Client: Which surface of the target does the binder cover?

Consultant: The target is a DUF4767 domain-containing protein from Liquorilactobacillus, possibly just one domain of it. The binder, a nanobody, covers a strand, its flanking loops and a neighbouring helical face, mostly with CDR3. All structures and binding outcomes here are computed predictions, not experimental findings.

Client: The target sequence is: MSEDILFNPGQAIASSYDYHSAYVAAQIYHQKSNHELLLVKDKNDKKMYYVFDSASLENHSQLNQKFQLIKRI

The starting nanobody, numbered sequentially along its chain, is: QVQLVESGGGLVQAGGSLRLSCAASRRTDGILEMAWFRQAPGKEREFVAKIILGDGSTTYGDSVKGRFTISRDKGKNTVYLQMDSLKPEDTAVYYCAATKVQTRFGPDEFFPYWGQGTQVTVSS

Computed backbone of the complex, before any changes:
Amino acid sequence: MSEDILFNPGQAIASSYDYHSAYVAAQIYHQKSNHELLLVKDKNDKKMYYVFDSASLENHSQLNQKFQLIKRI
Amino acid sequence: QVQLVESGGGLVQAGGSLRLSCAASRRTDGILEMAWFRQAPGKEREFVAKIILGDGSTTYGDSVKGRFTISRDKGKNTVYLQMDSLKPEDTAVYYCAATKVQTRFGPDEFFPYWGQGTQVTVSS
Repeated sequence: MSEDILFNPGQAIASSYDYHSAYVAAQIYHQKSNHELLLVKDKNDKKMYYVFDSASLENHSQLNQKFQLIKRI
Repeated sequence: QVQLVESGGGLVQAGGSLRLSCAASRRTDGILEMAWFRQAPGKEREFVAKIILGDGSTTYGDSVKGRFTISRDKGKNTVYLQMDSLKPEDTAVYYCAATKVQTRFGPDEFFPYWGQGTQVTVSS
């Protein structure tokens, strides 16, 4: 079951067309920061994966988009 | 696999200029960033410059800001490094690198594809 999450795409810690590449980037950042990260898929551009810090769920003056949650790290 | 080929290295006098090229010889969908690194004998590899292929934005290492310019050919996976005001300290093997991941942390943390390097020697 998918979850919809709102983020500003400019706040992404990492992005990739390749799931594995995004996952490894998330693992590296998590290891260094000890932050909880969300690996998500763009609902409008089904080809792109993004990594967000879970603390970045706040609204901003920038545009927000819907993402499908794939994995918490 | 992504294959990267550097060219344009050589010997140049201090104060001179040199232009490096890096071409992906086999296109791989999903390359997002390309970068230059360098390594002098006995030193650790150093980040030089990065370009994001989607929007052309650039990032530079502190030691080369204002002297080096990274650029790309639109519609190709080819990047250039224009090196001006060269110093003996710029002597190194220069490597082209590429990644399928765009990040906002550490420029050297995820570049899995590397060229074989091209030698740049700056004489005093």

The first step mutates the binder's phenylalanine 110 to tyrosine, in CDR3, where the ring rests on the target's Ile28. What happens?

Consultant: It ranks about the same, so the starting sequence remains the working design. Tyr110 keeps Ile28 and also reaches Val24 on the target helix. That hydrophobic patch seems to accept either ring.

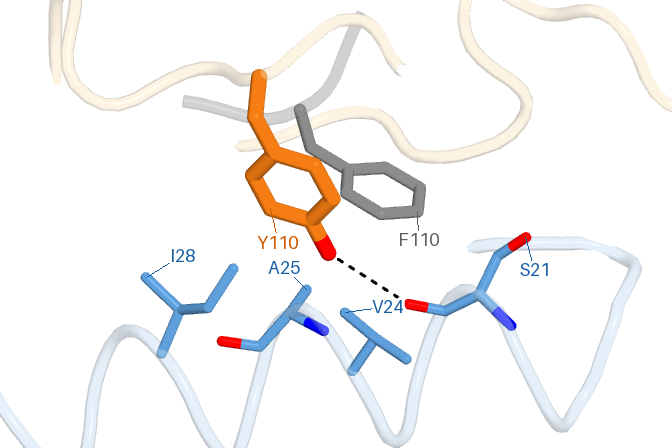
Phenylalanine 110 to tyrosine beside target Ser21, Val24, Ala25 and Ile28, with the old side chain gray, the new one orange and target residues blue. Only one of the repeated predictions is pictured each time, with dashes for its possible hydrogen bonds; the text follows the consensus of the predictions, so the two can differ.

Client: And glutamate 33 to methionine? This CDR1 residue has no stable contact with the target.

Consultant: The ranking is essentially unchanged, and the mutation is left out. Methionine finds no partner either, which may be why losing the charge matters little.

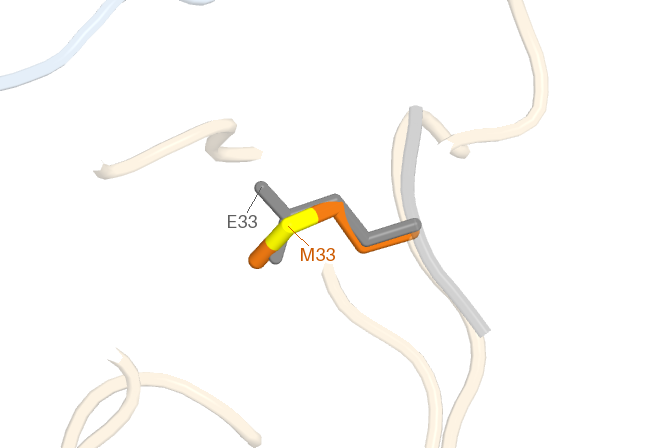
Glutamate 33 to methionine, with no target residue close enough to draw.

Client: What about arginine 104 to proline, with phenylalanine 110 to tyrosine? Arg104 hydrogen-bonds to the backbone of target Gln11 and pairs backbones with Ile13, while Phe110 touches Ile28.

Consultant: This ranks better and becomes the working design. Pro104 has no lasting target contact, and the binder's Phe105 loses its packing on Ile13 and Tyr29. However, its Val101 gains Ala25, and Tyr110 covers Val24 and Ile28. Since the tyrosine alone was neutral, proline probably makes the difference, perhaps by restricting CDR3 to a useful shape.

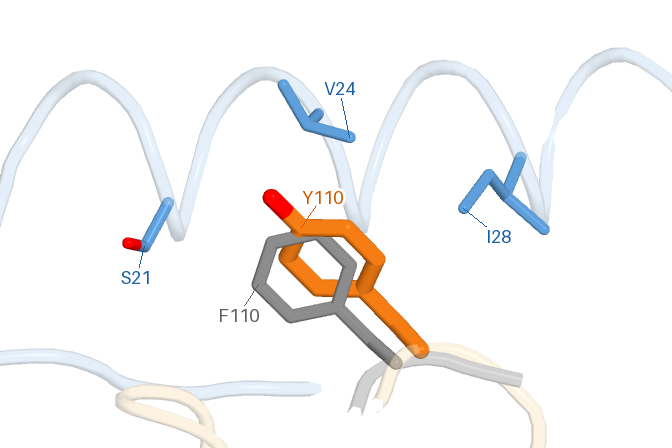
Phenylalanine 110 to tyrosine near target Ser21, Val24 and Ile28.

Client: Next come valine 101 to isoleucine and phenylalanine 105 to tyrosine. Val101 sits against target Ser21 and Ala25, and Phe105 now only grazes Gly10.

Consultant: The pair ranks worse. Ile101 keeps the same partners, and Tyr105 brushes Gly10 and Ala12. Isoleucine may crowd a snug site, but either mutation could be responsible.

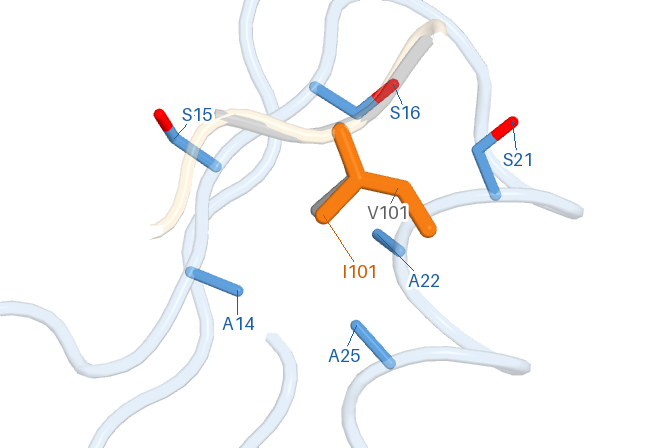
Valine 101 to isoleucine among target Ala14, Ser15, Ser16, Ser21, Ala22 and Ala25.

Client: How about lysine 100 to phenylalanine with valine 101 to glutamine? Lys100 makes a backbone hydrogen bond with target Ser16 and lies against Asp18; Val101 contacts Ser21 and Ala25.

Consultant: That ranks far worse, and the binder has no reliable predicted placement. Removing a positive charge near an aspartate could hurt, as could forcing a longer, polar side chain into valine's space.

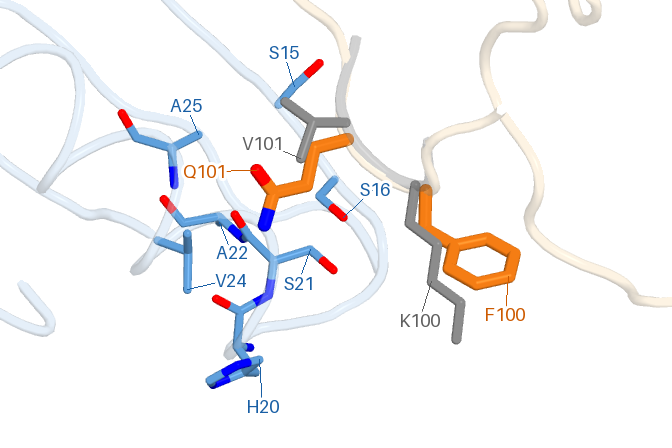
Lysine 100 to phenylalanine and valine 101 to glutamine, laid onto the earlier pose near target Ser16, Ser21 and Ala25.

Client: Suppose we take phenylalanine 105 to proline and glutamate 109 to glutamine. Phe105 skims target Gly10, and Glu109 forms a salt bridge with Lys32.

Consultant: The result ranks worse. Neither new residue holds a target contact. Neutral glutamine cannot form the salt bridge, a plausible cost, though a second consecutive proline might also distort the loop.

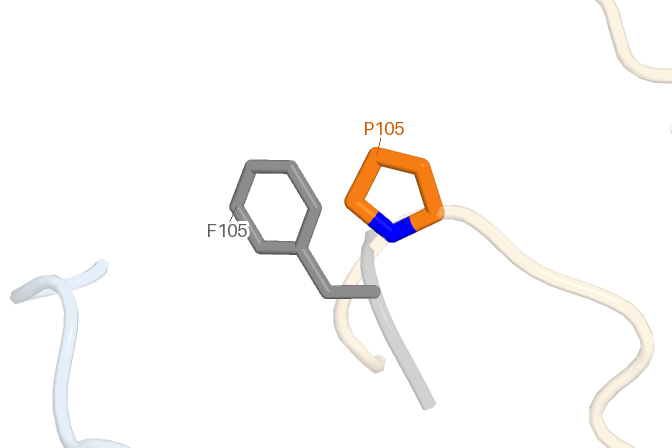
Phenylalanine 105 to proline, with the old binder laid onto the new pose and no target residue close enough to draw.

Client: What does threonine 103 to isoleucine do alone? The threonine leans on Ala14 in the target strand.

Consultant: It ranks worse, and the pose becomes uncertain. Isoleucine is bulkier and lacks a hydroxyl, so this position may need small size, polarity or both.

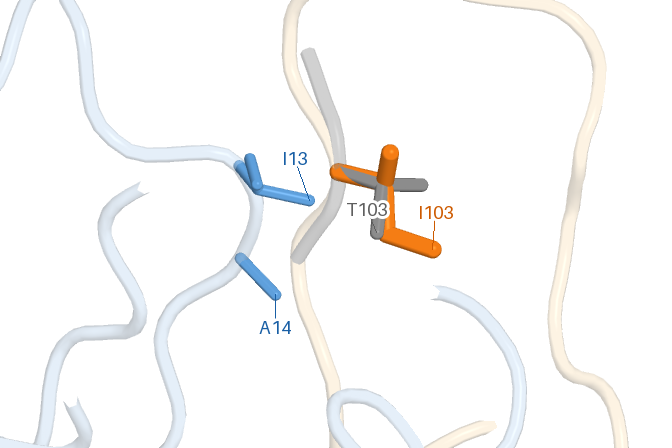
Threonine 103 to isoleucine beside target Ile13 and Ala14.

Client: Then phenylalanine 105 to lysine, with tyrosine 110 to tryptophan? Phe105 is just within reach of target Gly10, and Tyr110 lies over Val24 and Ile28.

Consultant: Together they rank worse. Lys105 still grazes Gly10 and Trp110 covers the same helix residues, so the contacts don't explain the drop.

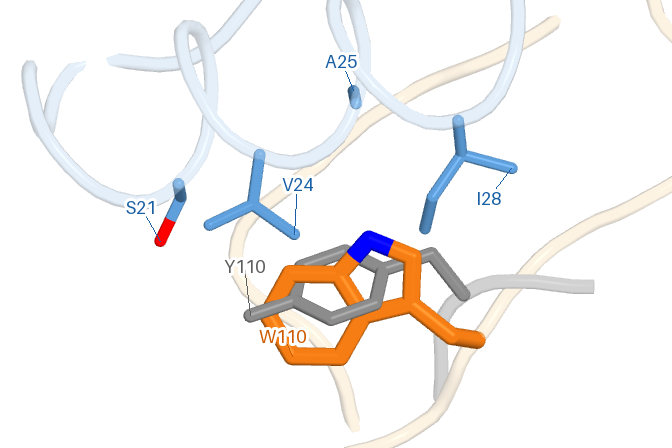
Tyrosine 110 to tryptophan near target Ser21, Val24, Ala25 and Ile28.

Client: And valine 101 to alanine, shortening the side chain that meets target Ser21 and Ala25?

Consultant: This single mutation ranks far worse, leaving no dependable pose. Valine's two methyl groups probably fill space against the small helix residues that alanine leaves empty.

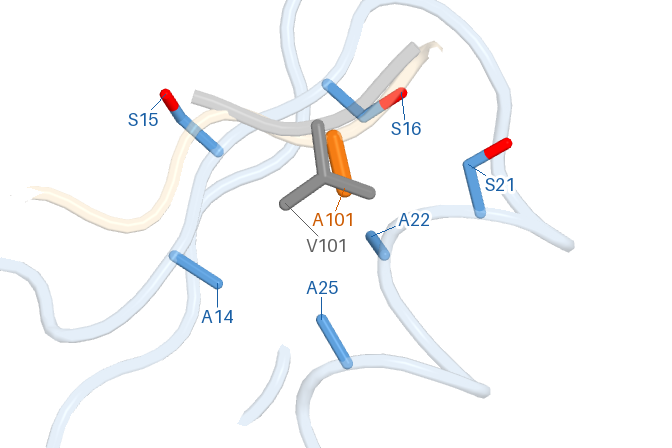
Valine 101 to alanine among target Ala14, Ser15, Ser16, Ser21, Ala22 and Ala25.

Client: What if phenylalanine 105 to tyrosine accompanies tyrosine 110 to tryptophan? Again, the old rings brush target Gly10 and cover Val24 and Ile28, respectively.

Consultant: The combination ranks worse. Yet Tyr105 hydrogen-bonds to the backbone of Gln11 and packs against Gln11 and Ile13, while Trp110 keeps its partners. Added contacts need not improve a prediction. Both tryptophan variants fall behind, but each also changes position 105, so the cause stays open.

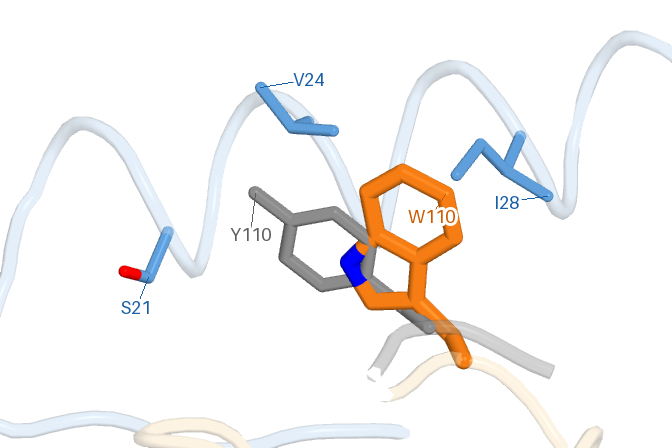
Tyrosine 110 to tryptophan beside target Ser21, Val24 and Ile28.

Client: Now glutamine 102 to proline and glutamate 109 to tyrosine. Gln102 pairs its backbone with target Ser15, and Glu109 pairs its charge with Lys32.

Consultant: That step ranks far worse, with no trustworthy placement. Proline lacks the backbone NH used in strand pairing, and tyrosine lacks the negative charge, so both interactions may suffer.

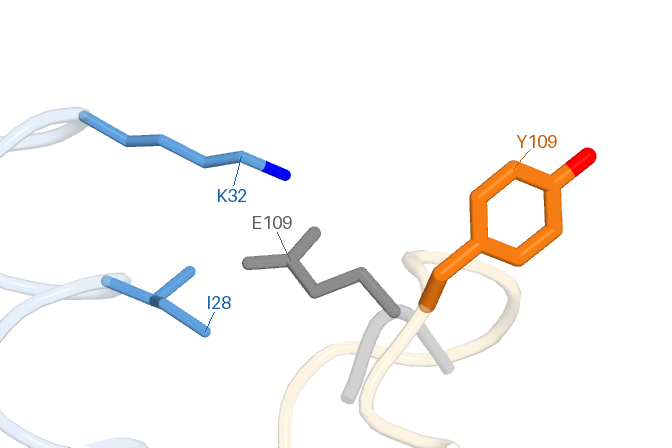
Glutamate 109 to tyrosine, laid onto the earlier pose near target Ile28 and Lys32.

Client: In CDR1, Leu32 packs against target Tyr17. How does leucine 32 to isoleucine fare?

Consultant: It ranks far worse, and no convincing pose emerges. The two are the same size, but isoleucine branches closer to the backbone. That suggests shape matters here, either for meeting Tyr17 or for folding the loop.

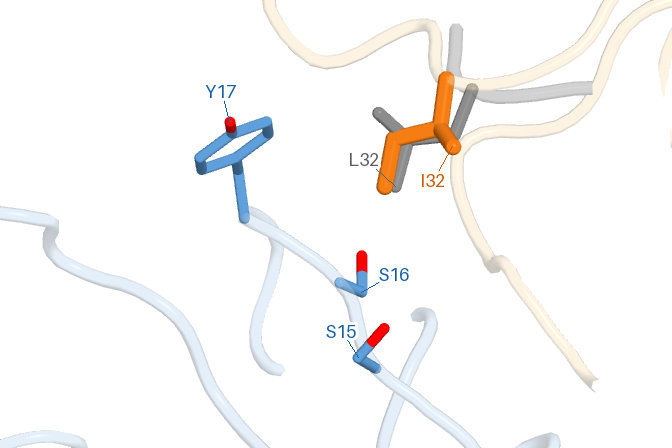
Leucine 32 to isoleucine beside target Ser15, Ser16 and Tyr17.

Client: Take valine 101 to glycine with threonine 103 to valine. Val101 touches target Ser21 and Ala25, and Thr103 touches Ala14.

Consultant: The design ranks far worse and cannot be placed with confidence. Glycine removes even more than alanine did, which could be enough, though losing the threonine hydroxyl may contribute.

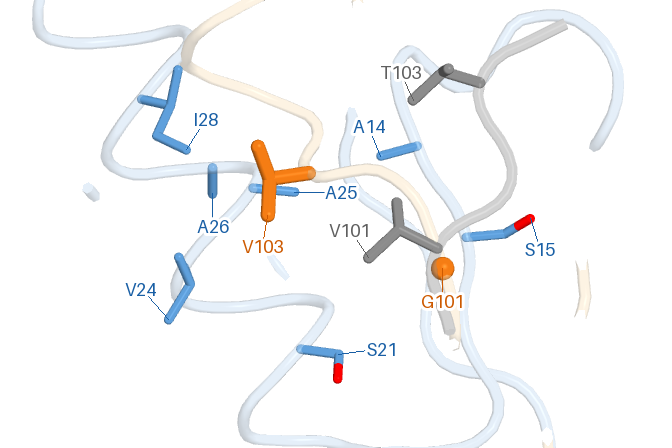
Valine 101 to glycine and threonine 103 to valine, laid onto the earlier pose near target Ala14, Ser21 and Ala25.

Client: What of leucine 32 to phenylalanine and tyrosine 110 to aspartate? The leucine meets target Tyr17, and the binder's tyrosine meets Val24 and Ile28.

Consultant: These rank far worse, again without a settled pose. Phenylalanine may not fit leucine's space, and aspartate brings a charge to a hydrophobic patch. Their effects can't be separated.

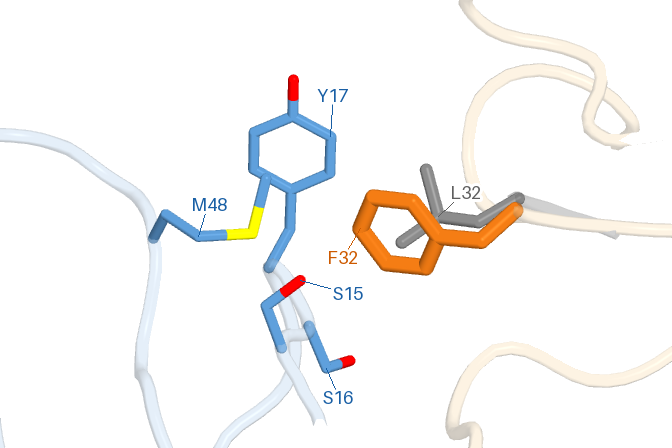
Leucine 32 to phenylalanine, laid onto the earlier pose near target Ser15, Ser16, Tyr17 and Met48.

Client: And valine 101 to isoleucine with glutamine 102 to tryptophan? Those positions contact target Ser21 and Ala25, and the Ser15 backbone, respectively.

Consultant: The variant ranks far worse, and its placement is unclear. An earlier Ile101 variant kept its pose, so the bulky tryptophan may be disturbing the strand pairing, alone or with the isoleucine.

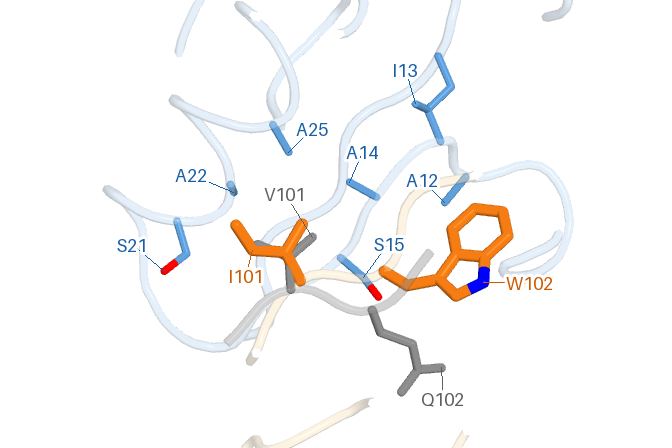
Valine 101 to isoleucine and glutamine 102 to tryptophan near target Ala14, Ser15, Ser21 and Ala25.

Client: The next step combines glutamate 33 to methionine with aspartate 108 to alanine. Neither old residue holds onto the target.

Consultant: It ranks better, and both mutations join the working design. The new residues stay out of contact, but others shift. The binder's Thr103 hydrogen-bonds to the backbone of target Ile13, Phe105 regains Tyr29, and Tyr110 trades Val24 for Ala25. Met33 was neutral in the starting design, which points tentatively to Ala108, perhaps letting CDR3 settle differently.

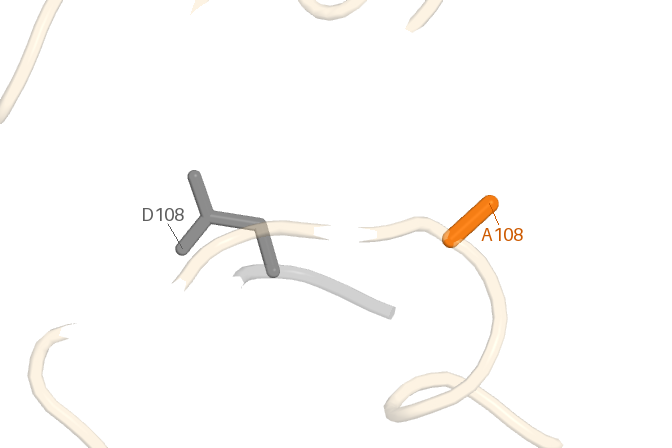
Aspartate 108 to alanine, with the old binder laid onto the new pose and no target residue close enough to draw.

Client: What about glutamate 109 to aspartate? Glu109 now rests on target Ile28 as well as bridging to Lys32.

Consultant: The two rank about level, so glutamate stays. Asp109 keeps both interactions, suggesting that the charge matters more than the exact length.

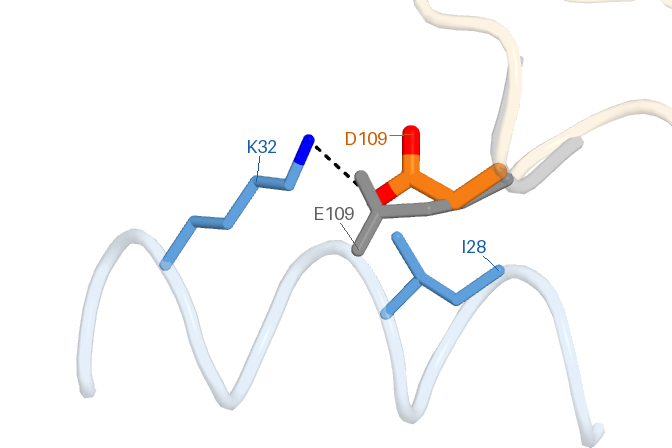
Glutamate 109 to aspartate beside target Ile28 and Lys32.

Client: And threonine 103 to valine with glutamate 109 to valine? Thr103 bonds to the target's Ile13 backbone and touches Ala14, while Glu109 engages Ile28 and Lys32.

Consultant: This pairing ranks worse. The valines still pack on Ala14 and Ile28, but the hydrogen bond and salt bridge vanish, and the binder's Val101 loses Ser21. Hydrophobic packing apparently cannot replace those polar links, though their separate costs are unknown.

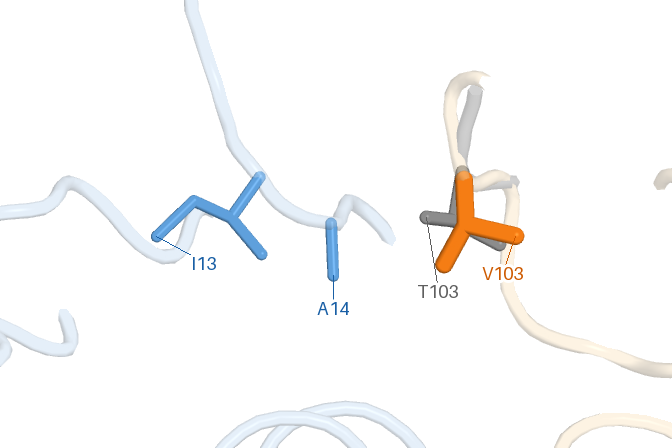
Threonine 103 to valine beside target Ile13 and Ala14.

Client: How does glycine 106 to asparagine do? That CDR3 glycine makes no persistent target contact.

Consultant: It ranks better and is carried forward. Asn106 has no steady partner on the target either, so contacts offer no explanation. Replacing a flexible glycine may steady the loop.

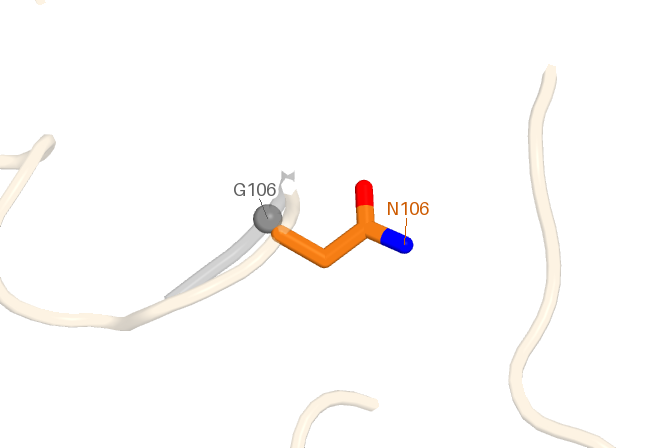
Glycine 106 to asparagine, with no target residue close enough to draw.

Client: Which design is best overall?

Consultant: The one carrying Met33, Pro104, Asn106, Ala108 and Tyr110. It ranks far better than the start, and its predicted interface is moderately confident. Its sequence is: QVQLVESGGGLVQAGGSLRLSCAASRRTDGILMMAWFRQAPGKEREFVAKIILGDGSTTYGDSVKGRFTISRDKGKNTVYLQMDSLKPEDTAVYYCAATKVQTPFNPAEYFPYWGQGTQVTVSS

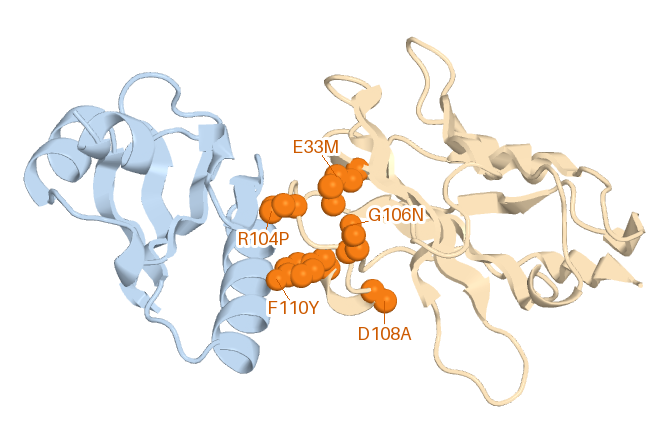
The whole final complex, with the target pale blue, the binder pale orange and side chains that differ from the start as orange spheres.

Client: So what does this target want from a binder?

Consultant: The predictions favor a CDR3 that runs along the target strand, with backbone hydrogen bonds from Lys100 to Ser16 and Gln102 to Ser15, and a small polar Thr103 bonding to Ile13. Against the helix, they favor valine at binder position 101 for Ser21 and Ala25, phenylalanine or tyrosine at 110 for Ile28, and an acidic residue at 109 for Lys32. The binder's Leu32 suits Tyr17, and its Phe105 ends up against Ile13 and Tyr29.

Avoid shrinking Val101, or putting isoleucine at binder positions 32 or 103. Proline or tryptophan at 102, an uncharged 109, tryptophan or aspartate at 110, and replacements at 100 or 105 also look unfavorable, though only from combined mutations. The predicted gains come with proline at 104, asparagine at 106 and alanine at 108, which probably shape the loop around the residues that touch the target.